Reading an antibody interface on an anti-sigma-factor antagonist

A leucine on a helix near the target's C-terminal end stands out at this site, because both chains of the starting antibody Fv gather around it. The target is an anti-sigma-factor antagonist from Actinomycetes, possibly just one domain of it.

Target sequence: MNSTPSPREPRPRALPDCALLTLPPEIDLGNADDLLAMVVRTLAVEAEYPQVVVLDLTATDFMDSQGVRFVSTLRTRLPATTELRLATAPHGLVARVLRLSGLRRDVPVYDDLLEAVAGRSYVVG

Starting binder: VH: EVQLVESGGGLVQPDGSLRLSCAVSGYSITLNWSWNWIRQTPGKGLEWVASVDSQGSTSYNPSVKGRITISRDGSKNTFYLQMNSLRAEDTAVYYCAKSTPVKSLTWFDVWGQGTLVTVSS VL: DIQLTQSPSSLSASVGDRVTITCRASKSLRVGKHNSLNWYQQKPGRAPKLLIYAADYLQSGVPSRFSGSGSGTDFTLTISSLQPEDFATYYCQQGYSTPYTFGQGTKVEIK

All structures and binding changes here come from computer prediction, with nothing measured in the lab. Binder residues are marked HC (heavy chain) or LC (light chain), and numbering runs sequentially along each chain instead of following an antibody scheme.

The leucine is target L114, flanked by the acidic D112 and E115 and met by HC L105, HC W107, LC H34 and LC Y57. Elsewhere, CDR-H1 lies along the target strand from C18 to L20. Each variant is compared with the parent sequence, meaning the best design up to that point.

Q: Does the HC G26F/T100I variant represent an improvement in predicted binding?

A: Yes, and it becomes the parent sequence. In CDR-H1, HC G26 grazes target E46, whereas the phenylalanine grazes E48. In CDR-H3, HC T100 has no lasting contact, and the isoleucine just reaches target V117. The binder shifts, costing HC Y27 its contact with target A19 and its hydrogen bond to the L20 backbone, and HC N32 its bond to target T22. Such faint new contacts hardly explain the gain, and neither mutation can be credited alone.

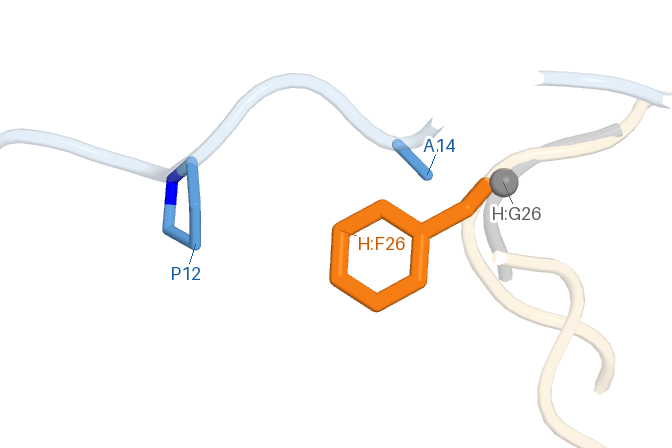
HC G26F near target P12 and A14, with the old binder laid onto the new pose, the old side chain gray, the new one orange and target residues blue. Only one of the repeated predictions is pictured each time, with dashes for its possible hydrogen bonds; the text follows the consensus of the predictions, so the two can differ.

Q: Would you expect LC Y53L/L58Y to loosen the binder's hold?

A: No, the predicted hold is about the same, and the parent sequence stays. The framework residue LC Y53 rests against target L114 and A118, while the leucine meets target L15 instead. In CDR-L2, position 58 goes from no stable contact to brushing target R11 and L15. As the binder moves, HC F26 gains target A47 and HC W33 loses target L20. Gains and losses may simply cancel.

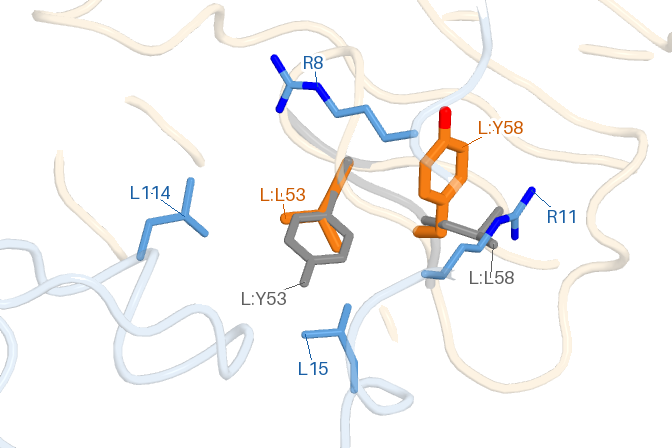
LC Y53L/L58Y with target R8, R11, L15 and L114, the old binder overlaid on the new pose.

Q: How does LC A54L affect recognition of the target?

A: Predicted recognition suffers badly, so the mutation is dropped. LC A54, in CDR-L2, lightly touches target L114. With leucine there, the complex can no longer be modelled reliably. A hydrophobic neighbour might seem ideal for L114, but there is probably room here only for a small one.

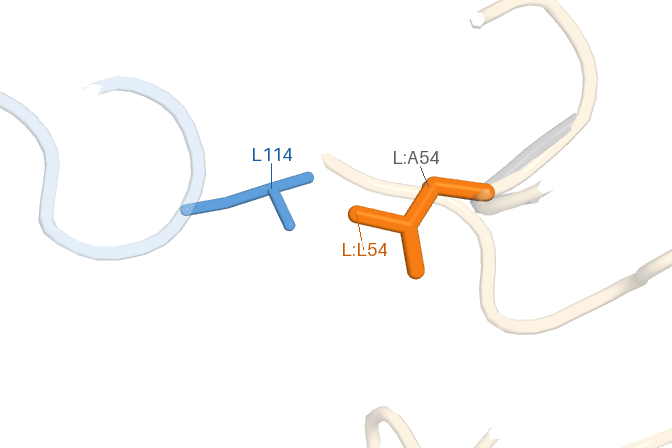
LC A54L beside target L114, with the variant laid onto the earlier pose.

Q: Does LC Y57F raise predicted binding?

A: It does, and the mutation is carried forward. The CDR-L2 tyrosine lies against target L114 and A118 and hydrogen-bonds to E115. Phenylalanine cannot make that bond, but it keeps both nonpolar contacts and also leans on target E115 and R120. The ring's fit against the helix appears to matter more than the hydroxyl's bond.

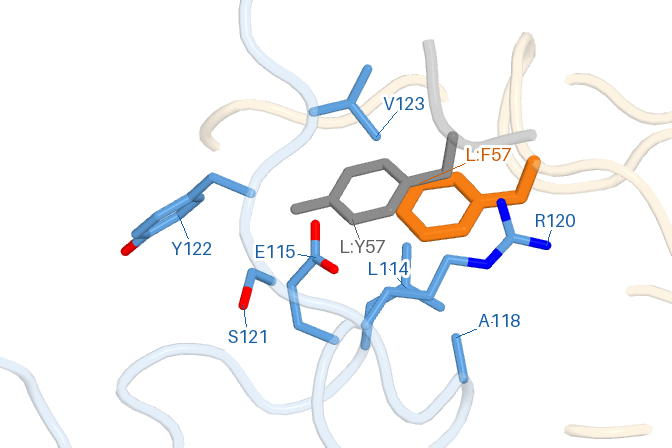
LC Y57F among target residues including L114, E115, A118 and R120.

Q: Does HC L31P bring about stronger binding than the parent sequence?

A: No, predicted binding weakens sharply, and the leucine stays. HC L31, in CDR-H1, sits against target A19, whereas the proline meets L21 in a shifted pose. HC I29 gains target T42, but HC Y27 and N32 lose their hydrogen bonds to the backbone of target C18 and L20, and HC N32 leaves target A19. Proline restricts the backbone and lacks an amide hydrogen, so it plausibly bends the loop away from its pairing with the strand.

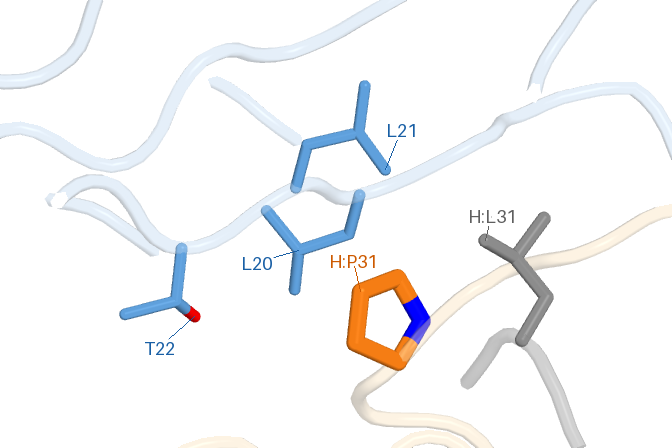
HC L31P with target L20, L21 and T22, the old binder overlaid on the new pose.

Q: Would LC F57R/S60Y be a stronger or a weaker candidate?

A: Weaker, by prediction, and it is set aside. Arginine keeps the contact with target L114 and forms a salt bridge with E115, but gives up the phenylalanine's contacts with A118 and R120. At the end of CDR-L2, LC S60 grazes target P16, and the tyrosine grazes R120. LC Y53 also loses target L114. An exposed salt bridge may be poor payment for a ring covering the helix, though the two mutations cannot be separated.

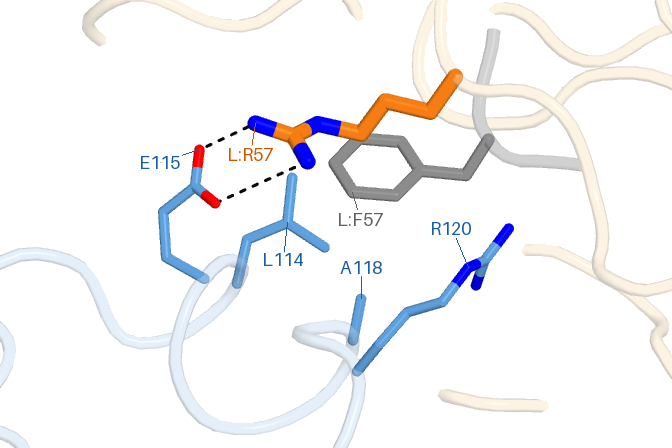
LC F57R with target L114, E115, A118 and R120.

Q: Is HC V102F an improvement in predicted binding?

A: No, it is a large regression, and the valine is kept. This CDR-H3 residue nestles against target L113 and L114. Phenylalanine touches both and adds V117, yet HC L31 and N32 lose target A19. The bulkier ring may prop the binder away from the strand, so a local gain costs contact elsewhere.

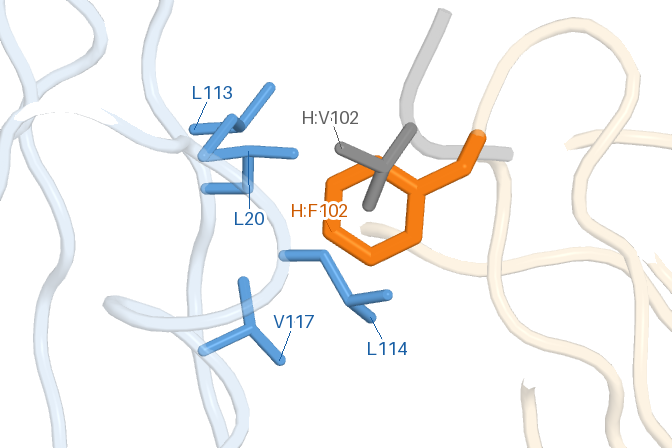
HC V102F with target L20, L113, L114 and V117.

Q: Would you expect HC L31I with LC F57Y to loosen the hold?

A: Yes, the modelled hold loosens, so neither is adopted. Isoleucine still meets target A19, and tyrosine keeps the ring's contacts while restoring the hydrogen bond to E115. However, the binder shifts. HC Y27 trades its bond to the target C18 backbone for one to D17 and contacts with Y49 and P50, while HC N32 loses target A19 and HC W33 loses L20. The disturbed strand pairing is a likely cause, although this variant cannot assign it to either mutation.

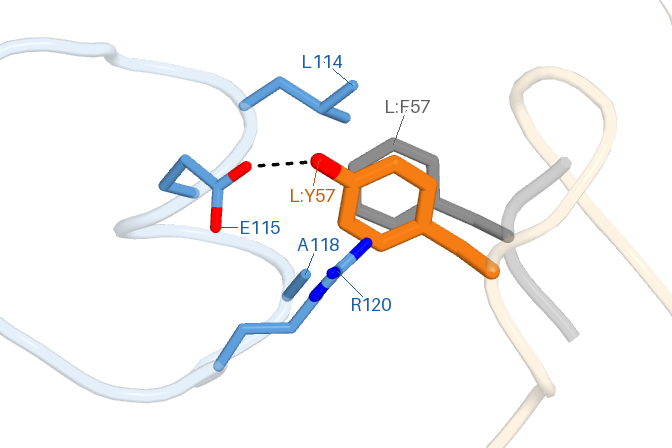
LC F57Y with target L114, E115, A118 and R120.

Q: What does LC H34T do to recognition?

A: Predicted recognition falls steeply, and the histidine remains. LC H34, in CDR-L1, hydrogen-bonds to target D112 and presses against both D112 and L114. The threonine variant yields no trustworthy model of the complex. Threonine can also form hydrogen bonds, but it is probably too short to serve the aspartate and cover the leucine at once.

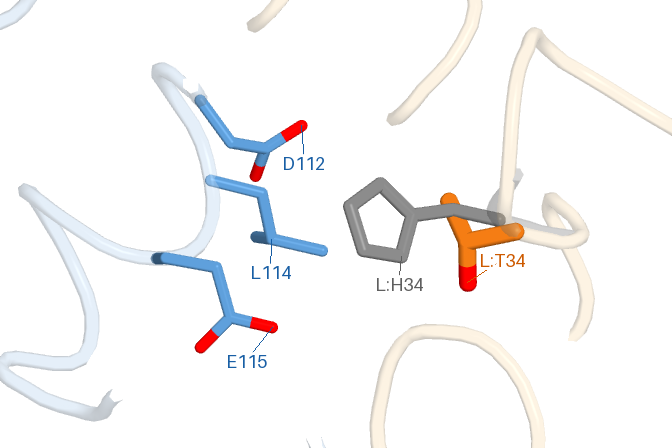
LC H34T with target D112, L114 and E115, the variant laid onto the earlier pose.

Q: Does HC P101N raise predicted binding?

A: It does, and this variant becomes the parent sequence. The CDR-H3 proline has no persistent contact in the parent, and asparagine only skims target L20. The contacts do not explain the gain. Perhaps removing proline lets the loop settle more comfortably.

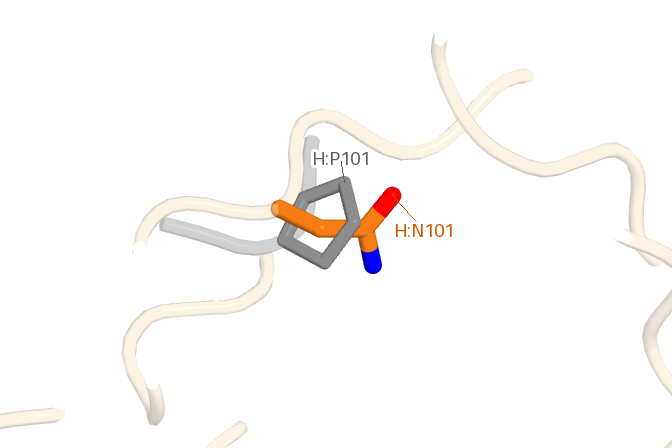
HC P101N, with no target residue near enough to be drawn.

Q: Does HC Y27A/K103Y give stronger binding than the parent sequence?

A: No, predicted binding weakens, and both are discarded. HC Y27 lies against target C18 and hydrogen-bonds to its backbone. Alanine loses both interactions, and its own backbone bonds to target E46 instead. In CDR-H3, tyrosine keeps the lysine's contact with target L113 and adds a bond to that residue's backbone. Meanwhile HC L31 loses target A19 and LC Y53 loses L114. Losing the tyrosine at the strand may outweigh the new bonds, but neither mutation is tested alone.

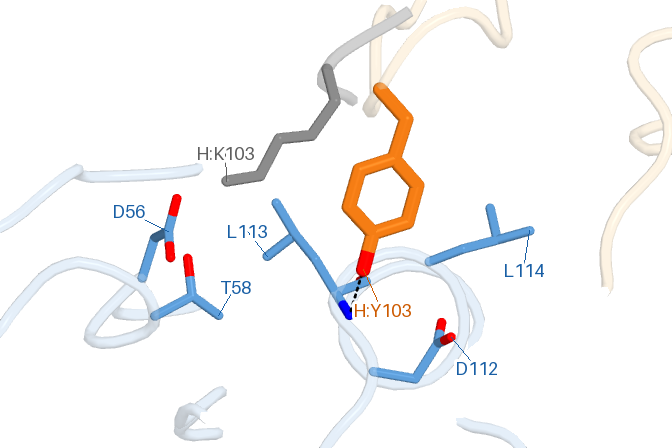
HC K103Y with target D56, T58, D112, L113 and L114.

Q: Would HC L31F with LC F57P make a stronger or a weaker candidate?

A: Much weaker, the prediction suggests, so the parent sequence stands. At HC 31, phenylalanine keeps the leucine's contacts with target A19 and T42 and adds L43, E46 and P50. At LC 57, the parent's ring covers target L114, A118 and Y122, while proline merely brushes R120 and Y122. Uncovering the helix is a plausible cause, though crowding at HC 31 could contribute.

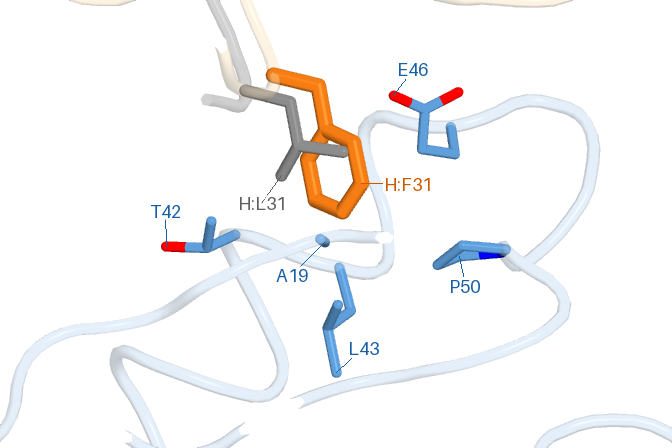
HC L31F with target A19, T42, L43, E46 and P50.

Q: Does LC Y53V represent an improvement in predicted binding?

A: No, it is a major regression and is not kept. The tyrosine reaches target L114 and A118, whereas valine finds no stable partner and the binder shifts. Leucine was tolerated here alongside LC L58Y, so a ring is not always required. Valine may be too short, or that second mutation may have compensated.

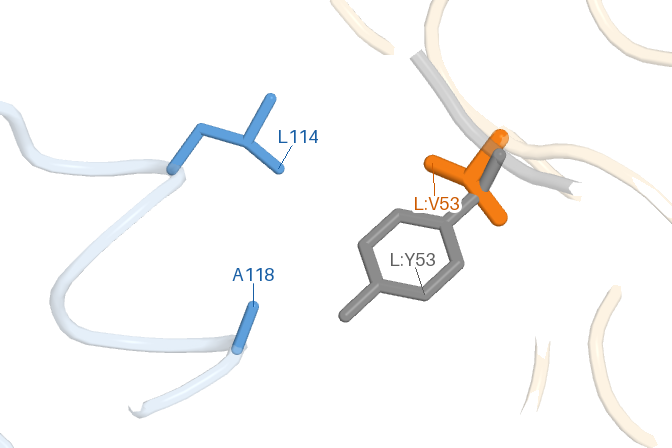
LC Y53V with target L114 and A118.

Q: Would you expect LC F57Y alone to loosen the hold?

A: No, the computed hold is essentially unchanged, and phenylalanine stays. Tyrosine keeps target L114 and A118, exchanges Y122 for E115 and R120, and hydrogen-bonds to E115. In return, LC K33 loses its salt bridge to target E115 and LC Y53 loses L114. Phenylalanine's earlier advantage thus seems to depend on the surrounding sequence.

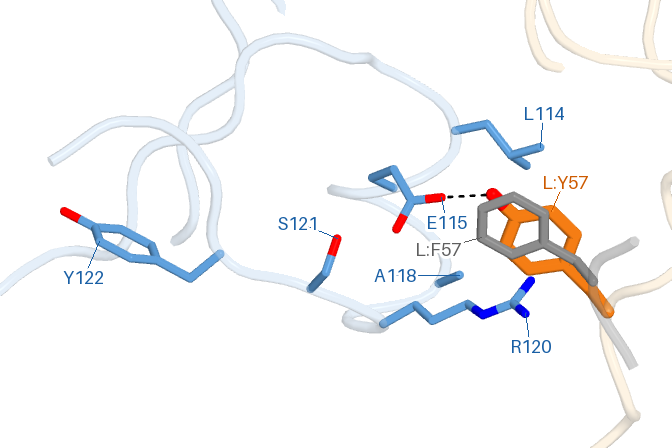
LC F57Y among target residues including L114, E115, A118, R120 and Y122.

The best design overall carries HC G26F/T100I/P101N and LC Y57F. It is predicted to bind far better than the starting design, with a confidently modelled interface.

Final binder: VH: EVQLVESGGGLVQPDGSLRLSCAVSFYSITLNWSWNWIRQTPGKGLEWVASVDSQGSTSYNPSVKGRITISRDGSKNTFYLQMNSLRAEDTAVYYCAKSINVKSLTWFDVWGQGTLVTVSS VL: DIQLTQSPSSLSASVGDRVTITCRASKSLRVGKHNSLNWYQQKPGRAPKLLIYAADFLQSGVPSRFSGSGSGTDFTLTISSLQPEDFATYYCQQGYSTPYTFGQGTKVEIK

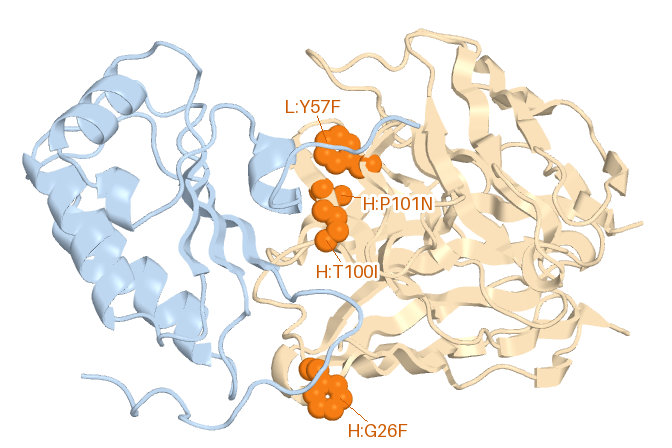
The whole final complex, with the target pale blue, the binder pale orange and the side chains that differ from the start as orange spheres.

What, then, does this target want? The predictions favor a close-fitting, largely nonpolar collar around target L114, built from HC L105 and W107 and aromatic rings at LC 53 and 57 that also cover target A118. They favor a small residue at LC 54 and a compact valine at HC 102, against target L113 and V117. At the acidic edge, the preferred design has LC H34 bonding to target D112 and LC K33 pairing with E115.

Along the target strand from C18 to L20, the predictions favor backbone hydrogen bonds from HC Y27, N32 and W33, with leucine at HC 31 against target A19 and T42. Asparagine is preferred to proline at HC 101, and HC F26 and I100 are supported only as a pair. The changes to avoid are extra bulk at LC 54 or HC 102, short side chains at LC 34 or 53, proline at HC 31 and, less certainly, loss of the ring at LC 57 or HC 27. An added contact is a poor guide when it comes at the expense of the helix or the strand.